Client: The target is 5-carboxymethyl-2-hydroxymuconate Delta-isomerase from Hyphomicrobiales: MPHFVIEYSARSETSPAIDFAVLMEQLGQAAADTGVVKLEDIKLRSIPFESFRLNDGSRSFLHLTVSLLAGRTPQQKAALALTCRATLVSLCPDINAVSVDIRDMDSHAYKKRVAKNRSLLT

The starting design is a 65-residue minibinder: NGRERELERQIRETVARMLSLPRQVTDLAKQGSGDSIARQVEDLQQQYNAADDRLGRLKAQLAAV

Here is the predicted structure of the unmutated complex.
């Protein structure tokens, strides 16, 4: 069950506001197109940072962490990571520093529960 | 001006190449994970990083126009 967490510079002198609805939709689809993860399993969210410092002189950042159950090959993770980085760079051309990290979750320790909604057929 | 338009053209071409490389890595990853595939994936990742560096240089040149 992959978790996509986007940490980003909320206010920058040089960065326009990010349309996260579009970004999350397109990032999720691009990730699913690799075949490494299923679209229906992807959970995305973002965290703004109003205070931040980048010592290389960059004025903005966006960092994606993808946490997924262990068992993918290094090549599958490379494909996912590169696809996500390329997608983010394309959608956020004014962000100075874009990075992606893929992390394995322990298959014995990660548990999830999804309750069904009673109110809708969906 | 002509220099500005030429730099913008090269930027678009570099971005298009960068967008094509992740699919190539994806296709290799579907073939397996042996040593030959691992080396090809590493080569494509290095090609992407070189294109990204070139994009940065082109953007810097455009900003200086």
């Amino acid at each position: 069950m992959p978790h996509f967490v986007i940490e980003y510079s909320a206010r920058s002198e040089t960065s326009p506001a990010i349309d996260f609805a579009v970004l999350m939709e397109q990032l999720g689809q691009a990730a699913a197109d690799t075949g490494v993860v299923k679209l229906e399993d992807i959970k995305l969210r973002s965290i703004p940072f109003e205070s931040f410092r980048l010592n290389d002189g960059s004025r903005s950042f966006l960092h994606l962490t993808v946490s997924l159950l262990a068992g993918r090959t290094p090549q599958q993770k490379a494909a996912l990571a590169l696809t996500c980085r390329a997608t983010l760079v394309s959608l956020c051309p004014d962000i100075n520093a874009v990075s992606v990290d893929i992390r394995d979750m322990d298959s014995h320790a990660y548990k999830k529960r999804v309750a069904k909604n009673r109110s809708l057929l969906t | 001006n002509g220099r500005e338009r030429e730099l913008e053209r090269q930027i678009r071409e570099t971005v298009a190449r960068m967008l094509s490389l992740p699919r190539q890595v994806t296709d290799l990853a579907k073939q397996g994970s042996g040593d030959s595939i691992a080396r090809q994936v590493e080569d494509l990742q290095q090609q992407y990083n070189a294109a990204d560096d070139r994009l940065g240089r082109l953007k810097a040149q455009l900003a200086a126009v």

How does it sit?

Consultant: All structures and outcomes here are computed predictions, not measurements. On the binder's first helix, P22 rests against target L82 and T83, V25 against A79 and L82, T26 against T34, and A29 against Q75 and Q76. Its loop residue S33 meets target T73. On its second helix, V41 meets target Q75, Y48 covers L82, R85 and A86, and N49 and D52 make a hydrogen bond and a salt bridge to R85.

Client: What would you anticipate from T26->H in the binder?

Consultant: A large predicted decline. Threonine fits against target T34, whereas the histidine variant has no reliable placement. The ring may be too bulky here.

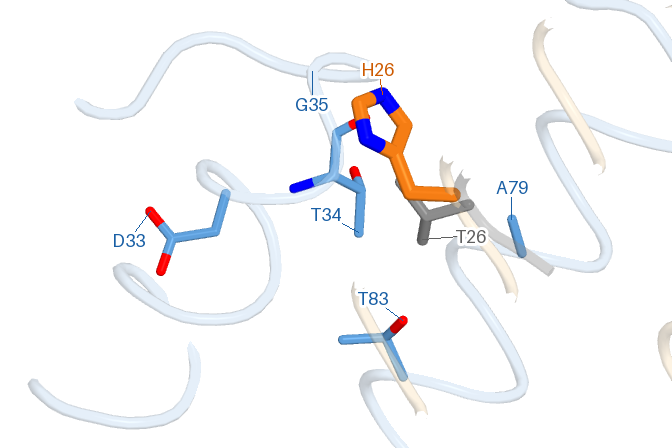
T26->H, with the old side chain gray, the new one orange, and target residues including T34, A79 and T83 blue. The close-ups each come from a single predicted structure, whose polar contacts are dashed; the text follows the consensus of the predictions, so the two can differ.

Client: Does A29->I undermine what the design does well?

Consultant: Yes, predicted binding falls. Isoleucine keeps target Q75 and Q76 and adds A79, and binder A38 settles against Q75, but the loop loses target T73. The larger side chain may shift the binder.

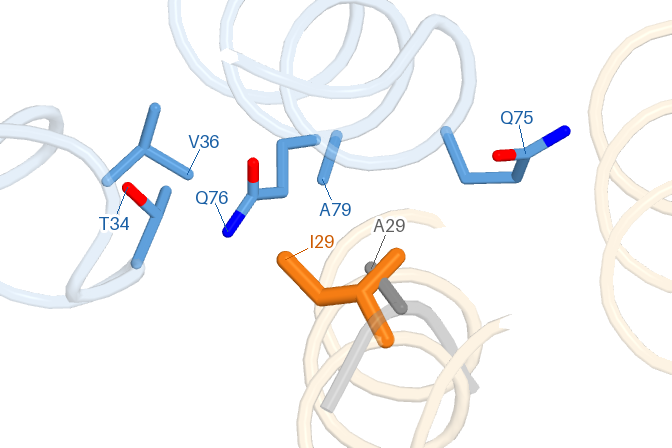
A29->I near target Q75, Q76 and A79.

Client: Does V41->K sacrifice binding strength?

Consultant: Yes, a great deal, by prediction. Valine lies against target Q75; with lysine, no dependable pose emerges. A long, charged chain probably fits poorly there.

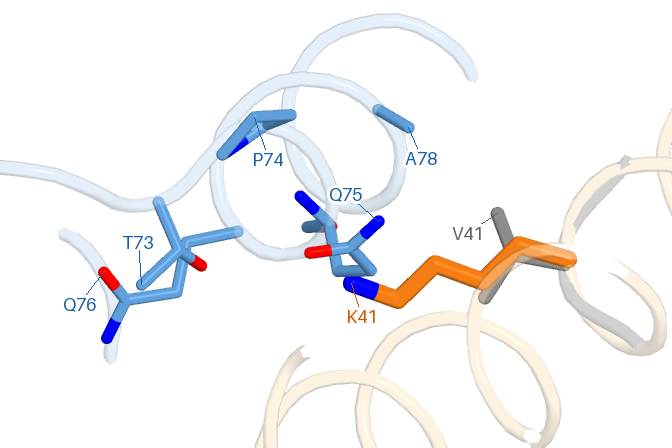
V41->K, overlaid on the earlier pose, near target P74, Q75 and A78.

Client: And what would you expect from V41->M?

Consultant: A steep predicted decline, again without a trustworthy pose. Methionine is uncharged, which suggests that valine's compact shape matters beside target Q75.

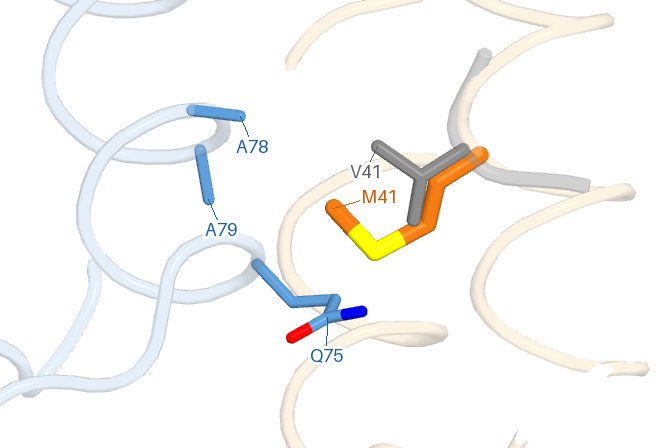
V41->M near target Q75, A78 and A79.

Client: Does L19->H undermine the design?

Consultant: No, it improves predicted binding and gives us a new working design. This first-helix leucine has no stable target contact, while histidine grazes target S90, perhaps a better polar match. Binder D52 loses its salt bridge, however, so the contacts explain little of the gain.

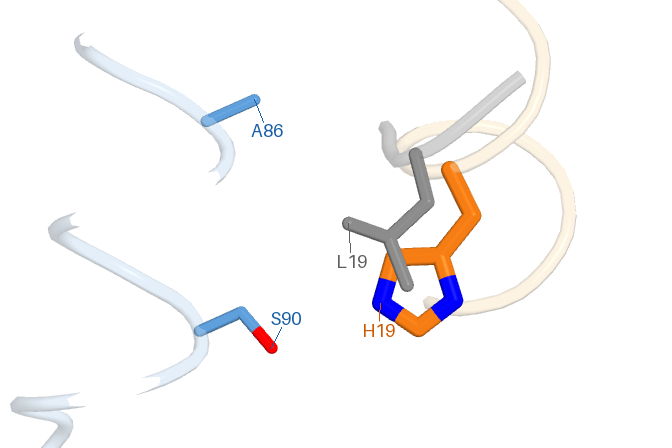
L19->H near target A86 and S90.

Client: Does S33->D in the binder's loop cost strength?

Consultant: No, predicted strength is preserved. Either residue rests on target T73, and the charge finds no new partner. The working design keeps serine.

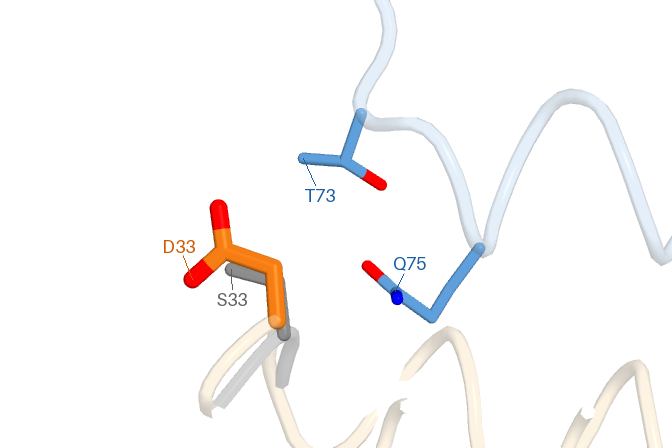
S33->D near target T73 and Q75.

Client: What outcome would T26->A bring?

Consultant: A predicted decline. Alanine still meets target T34, but presumably fills the space less well without threonine's hydroxyl and methyl groups.

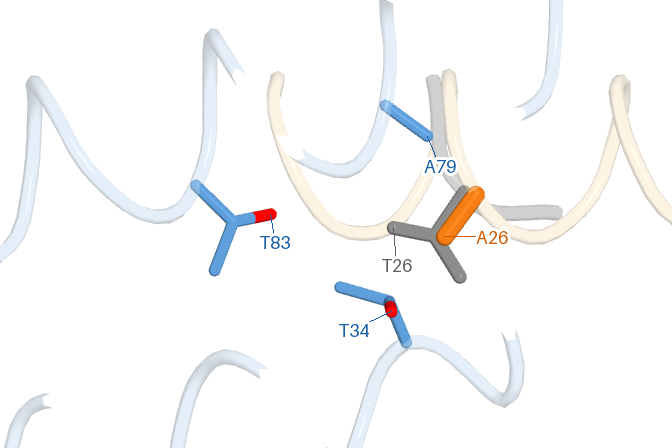
T26->A near target T34, A79 and T83.

Client: Does L21->F undercut the working design?

Consultant: Yes, modelled binding weakens. Both residues only brush target L82 from the first helix, and binder D52 even regains its salt bridge. The contacts leave this loss unexplained.

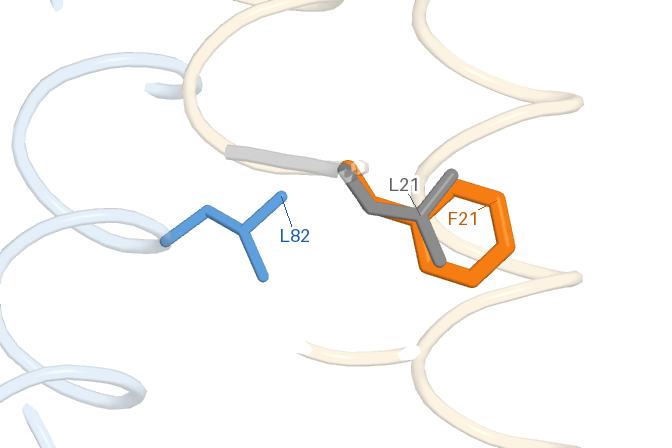
L21->F near target L82.

Client: Does Y48->F give up strength?

Consultant: No, predicted strength improves, and the change joins H19 in the working design. The ring still covers target L82, R85 and A86. Only the hydroxyl goes, so this largely nonpolar patch may prefer a plain ring.

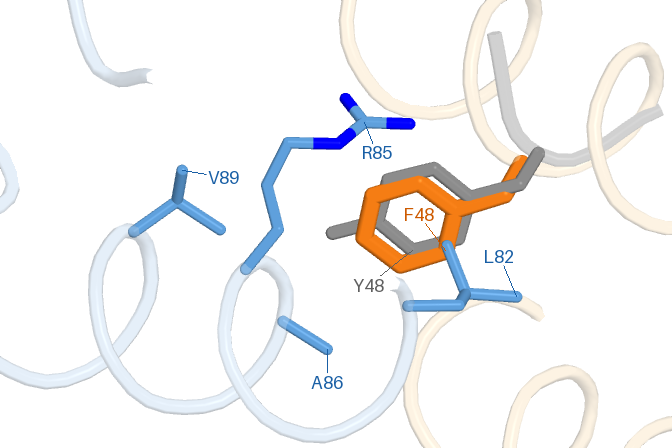
Y48->F near target L82, R85, A86 and V89.

Client: What do you anticipate for L21->M?

Consultant: A decline in computed binding. Methionine skims target L82 just as leucine does. With phenylalanine also worse, leucine may be supporting the binder's own fold.

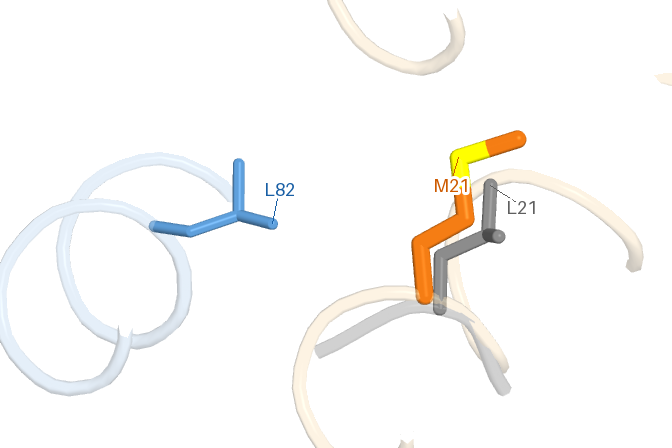
L21->M near target L82.

Client: Does F48->L undermine the working design?

Consultant: Yes, severely, in the prediction. The ring across target L82, R85 and A86 is gone, and the variant cannot be placed with confidence. Being hydrophobic is apparently not enough.

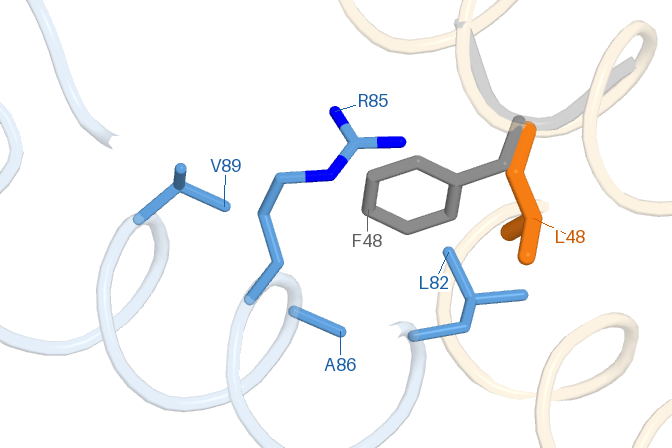
F48->L, overlaid on the earlier pose, near target L82, R85 and A86.

Client: Does A38->L sacrifice strength?

Consultant: Yes, predicted strength drops. On the second helix, leucine turns alanine's light touch on target Q75 into firm contact, and binder S33 and G34 gain backbone hydrogen bonds to Q75. Those gains do not account for the decline.

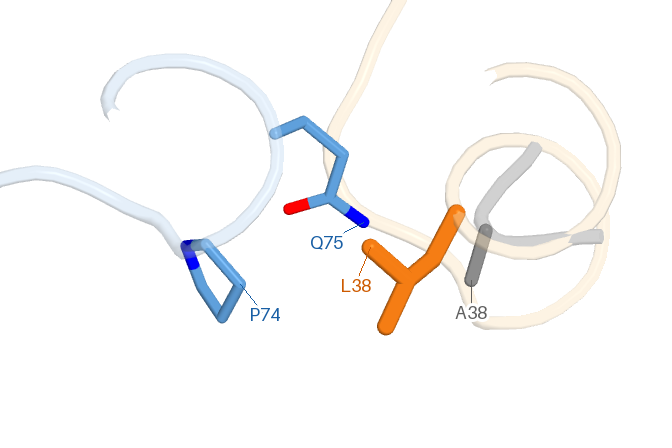
A38->L near target P74 and Q75.

Client: What would you expect from P22->A?

Consultant: A large predicted improvement, which the working design adopts. Alanine keeps target L82 and gives up T83. Binder H19 now nestles against target A86 and hydrogen-bonds to its backbone and to S90. Proline disrupts helices, so removing it plausibly lets the first helix seat H19 better.

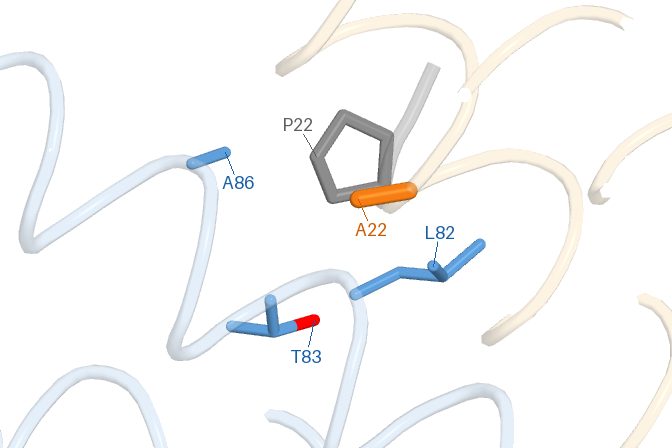
P22->A near target L82, T83 and A86.

Client: Does N49->P undermine that design?

Consultant: Yes, predicted binding suffers. The hydrogen bond to target R85 disappears and binder F48 loses target A86, although binder A22 picks up target T83. Proline may also distort the second helix.

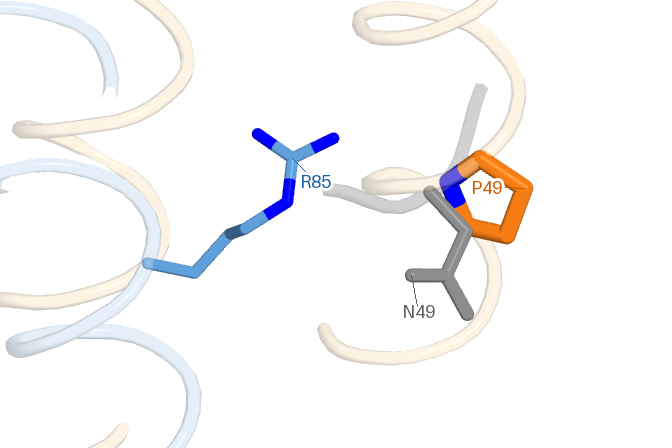
N49->P near target R85.

Client: Does D52->E cost strength?

Consultant: No, expected strength holds. The working design by now shows the salt bridge to target R85 again, and glutamate preserves it. Binder M18, Q45 and L55 gain contacts with target A86, L82 and V89 respectively, without clear benefit, so aspartate stays.

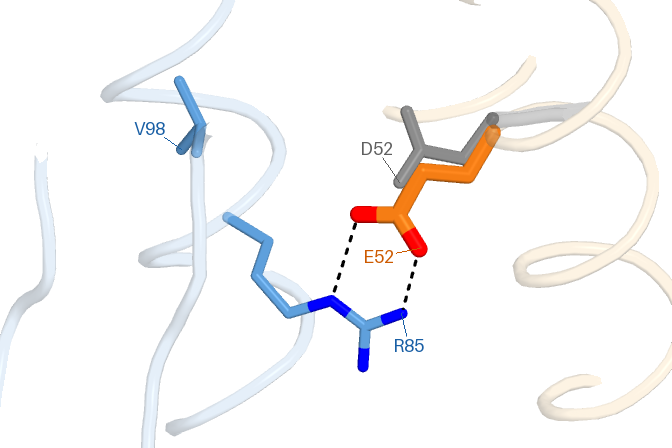
D52->E near target R85 and V98.

Client: What would F48->I do to binding?

Consultant: A sharp decline is predicted. Isoleucine holds target L82 but loses R85 and A86. Binder D52 loses its salt bridge, and binder Q45 moves from target A78 to L82. Like leucine, isoleucine probably lacks the ring's broad reach.

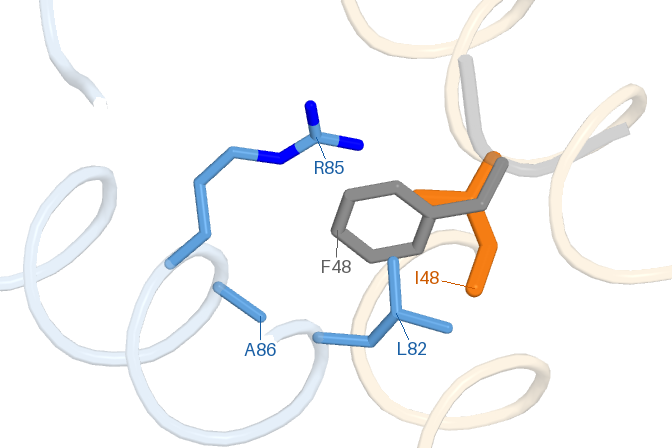
F48->I near target L82, R85 and A86.

Client: Does G32->N undermine the working design?

Consultant: No, it keeps pace in the prediction. Glycine's faint contact with target Q75 vanishes, while its loop neighbour S33 trades target T73 for a hydrogen bond to Q75. These shifts may cancel out, and glycine stays.

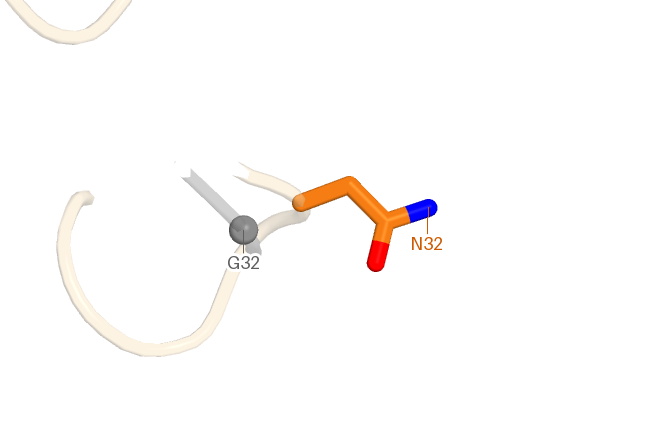
G32->N, with no target residue close enough to be drawn.

Client: Which design comes out best overall?

Consultant: The one carrying L19->H, Y48->F and P22->A: NGRERELERQIRETVARMHSLARQVTDLAKQGSGDSIARQVEDLQQQFNAADDRLGRLKAQLAAV

It is predicted to bind far better than the start, with a confidently modelled interface. That interface also includes binder V15 against target V89, and a hydrogen bond from binder K59 to the backbone of target P93.

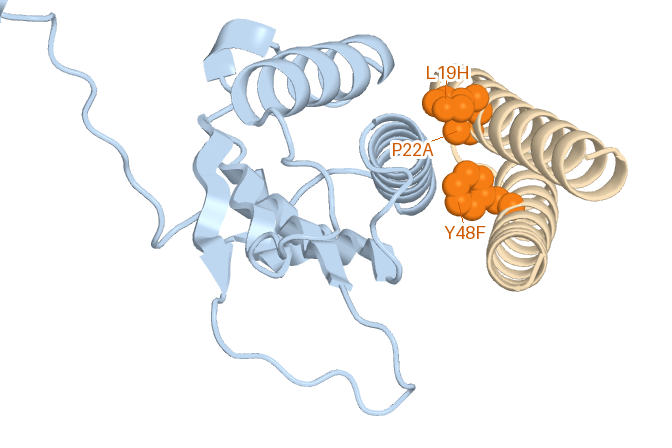
The final complex, with the target pale blue, the binder pale orange, and the changed side chains H19, A22 and F48 as orange spheres.

Client: So what does this target want from a binder?

Consultant: The predictions favor a nonpolar centre, with binder F48 spanning target L82, R85 and A86, and binder V25 on target A78, A79 and L82. Around it they favor compact binder residues: A22 on target L82, T26 on T34, and A29 and V41 on Q75. Polar contacts complete the fit, with binder H19 bonding to target A86 and S90, and binder N49 and either acidic residue at 52 engaging target R85.

The binder's loop tolerates the changes at 32 and 33, while 21 does best as leucine among the residues tried. The predictions argue against proline at 22 or 49, leucine or isoleucine in place of the ring at 48, histidine or alanine at 26, and larger side chains at 29, 38 or 41, even where they add contacts.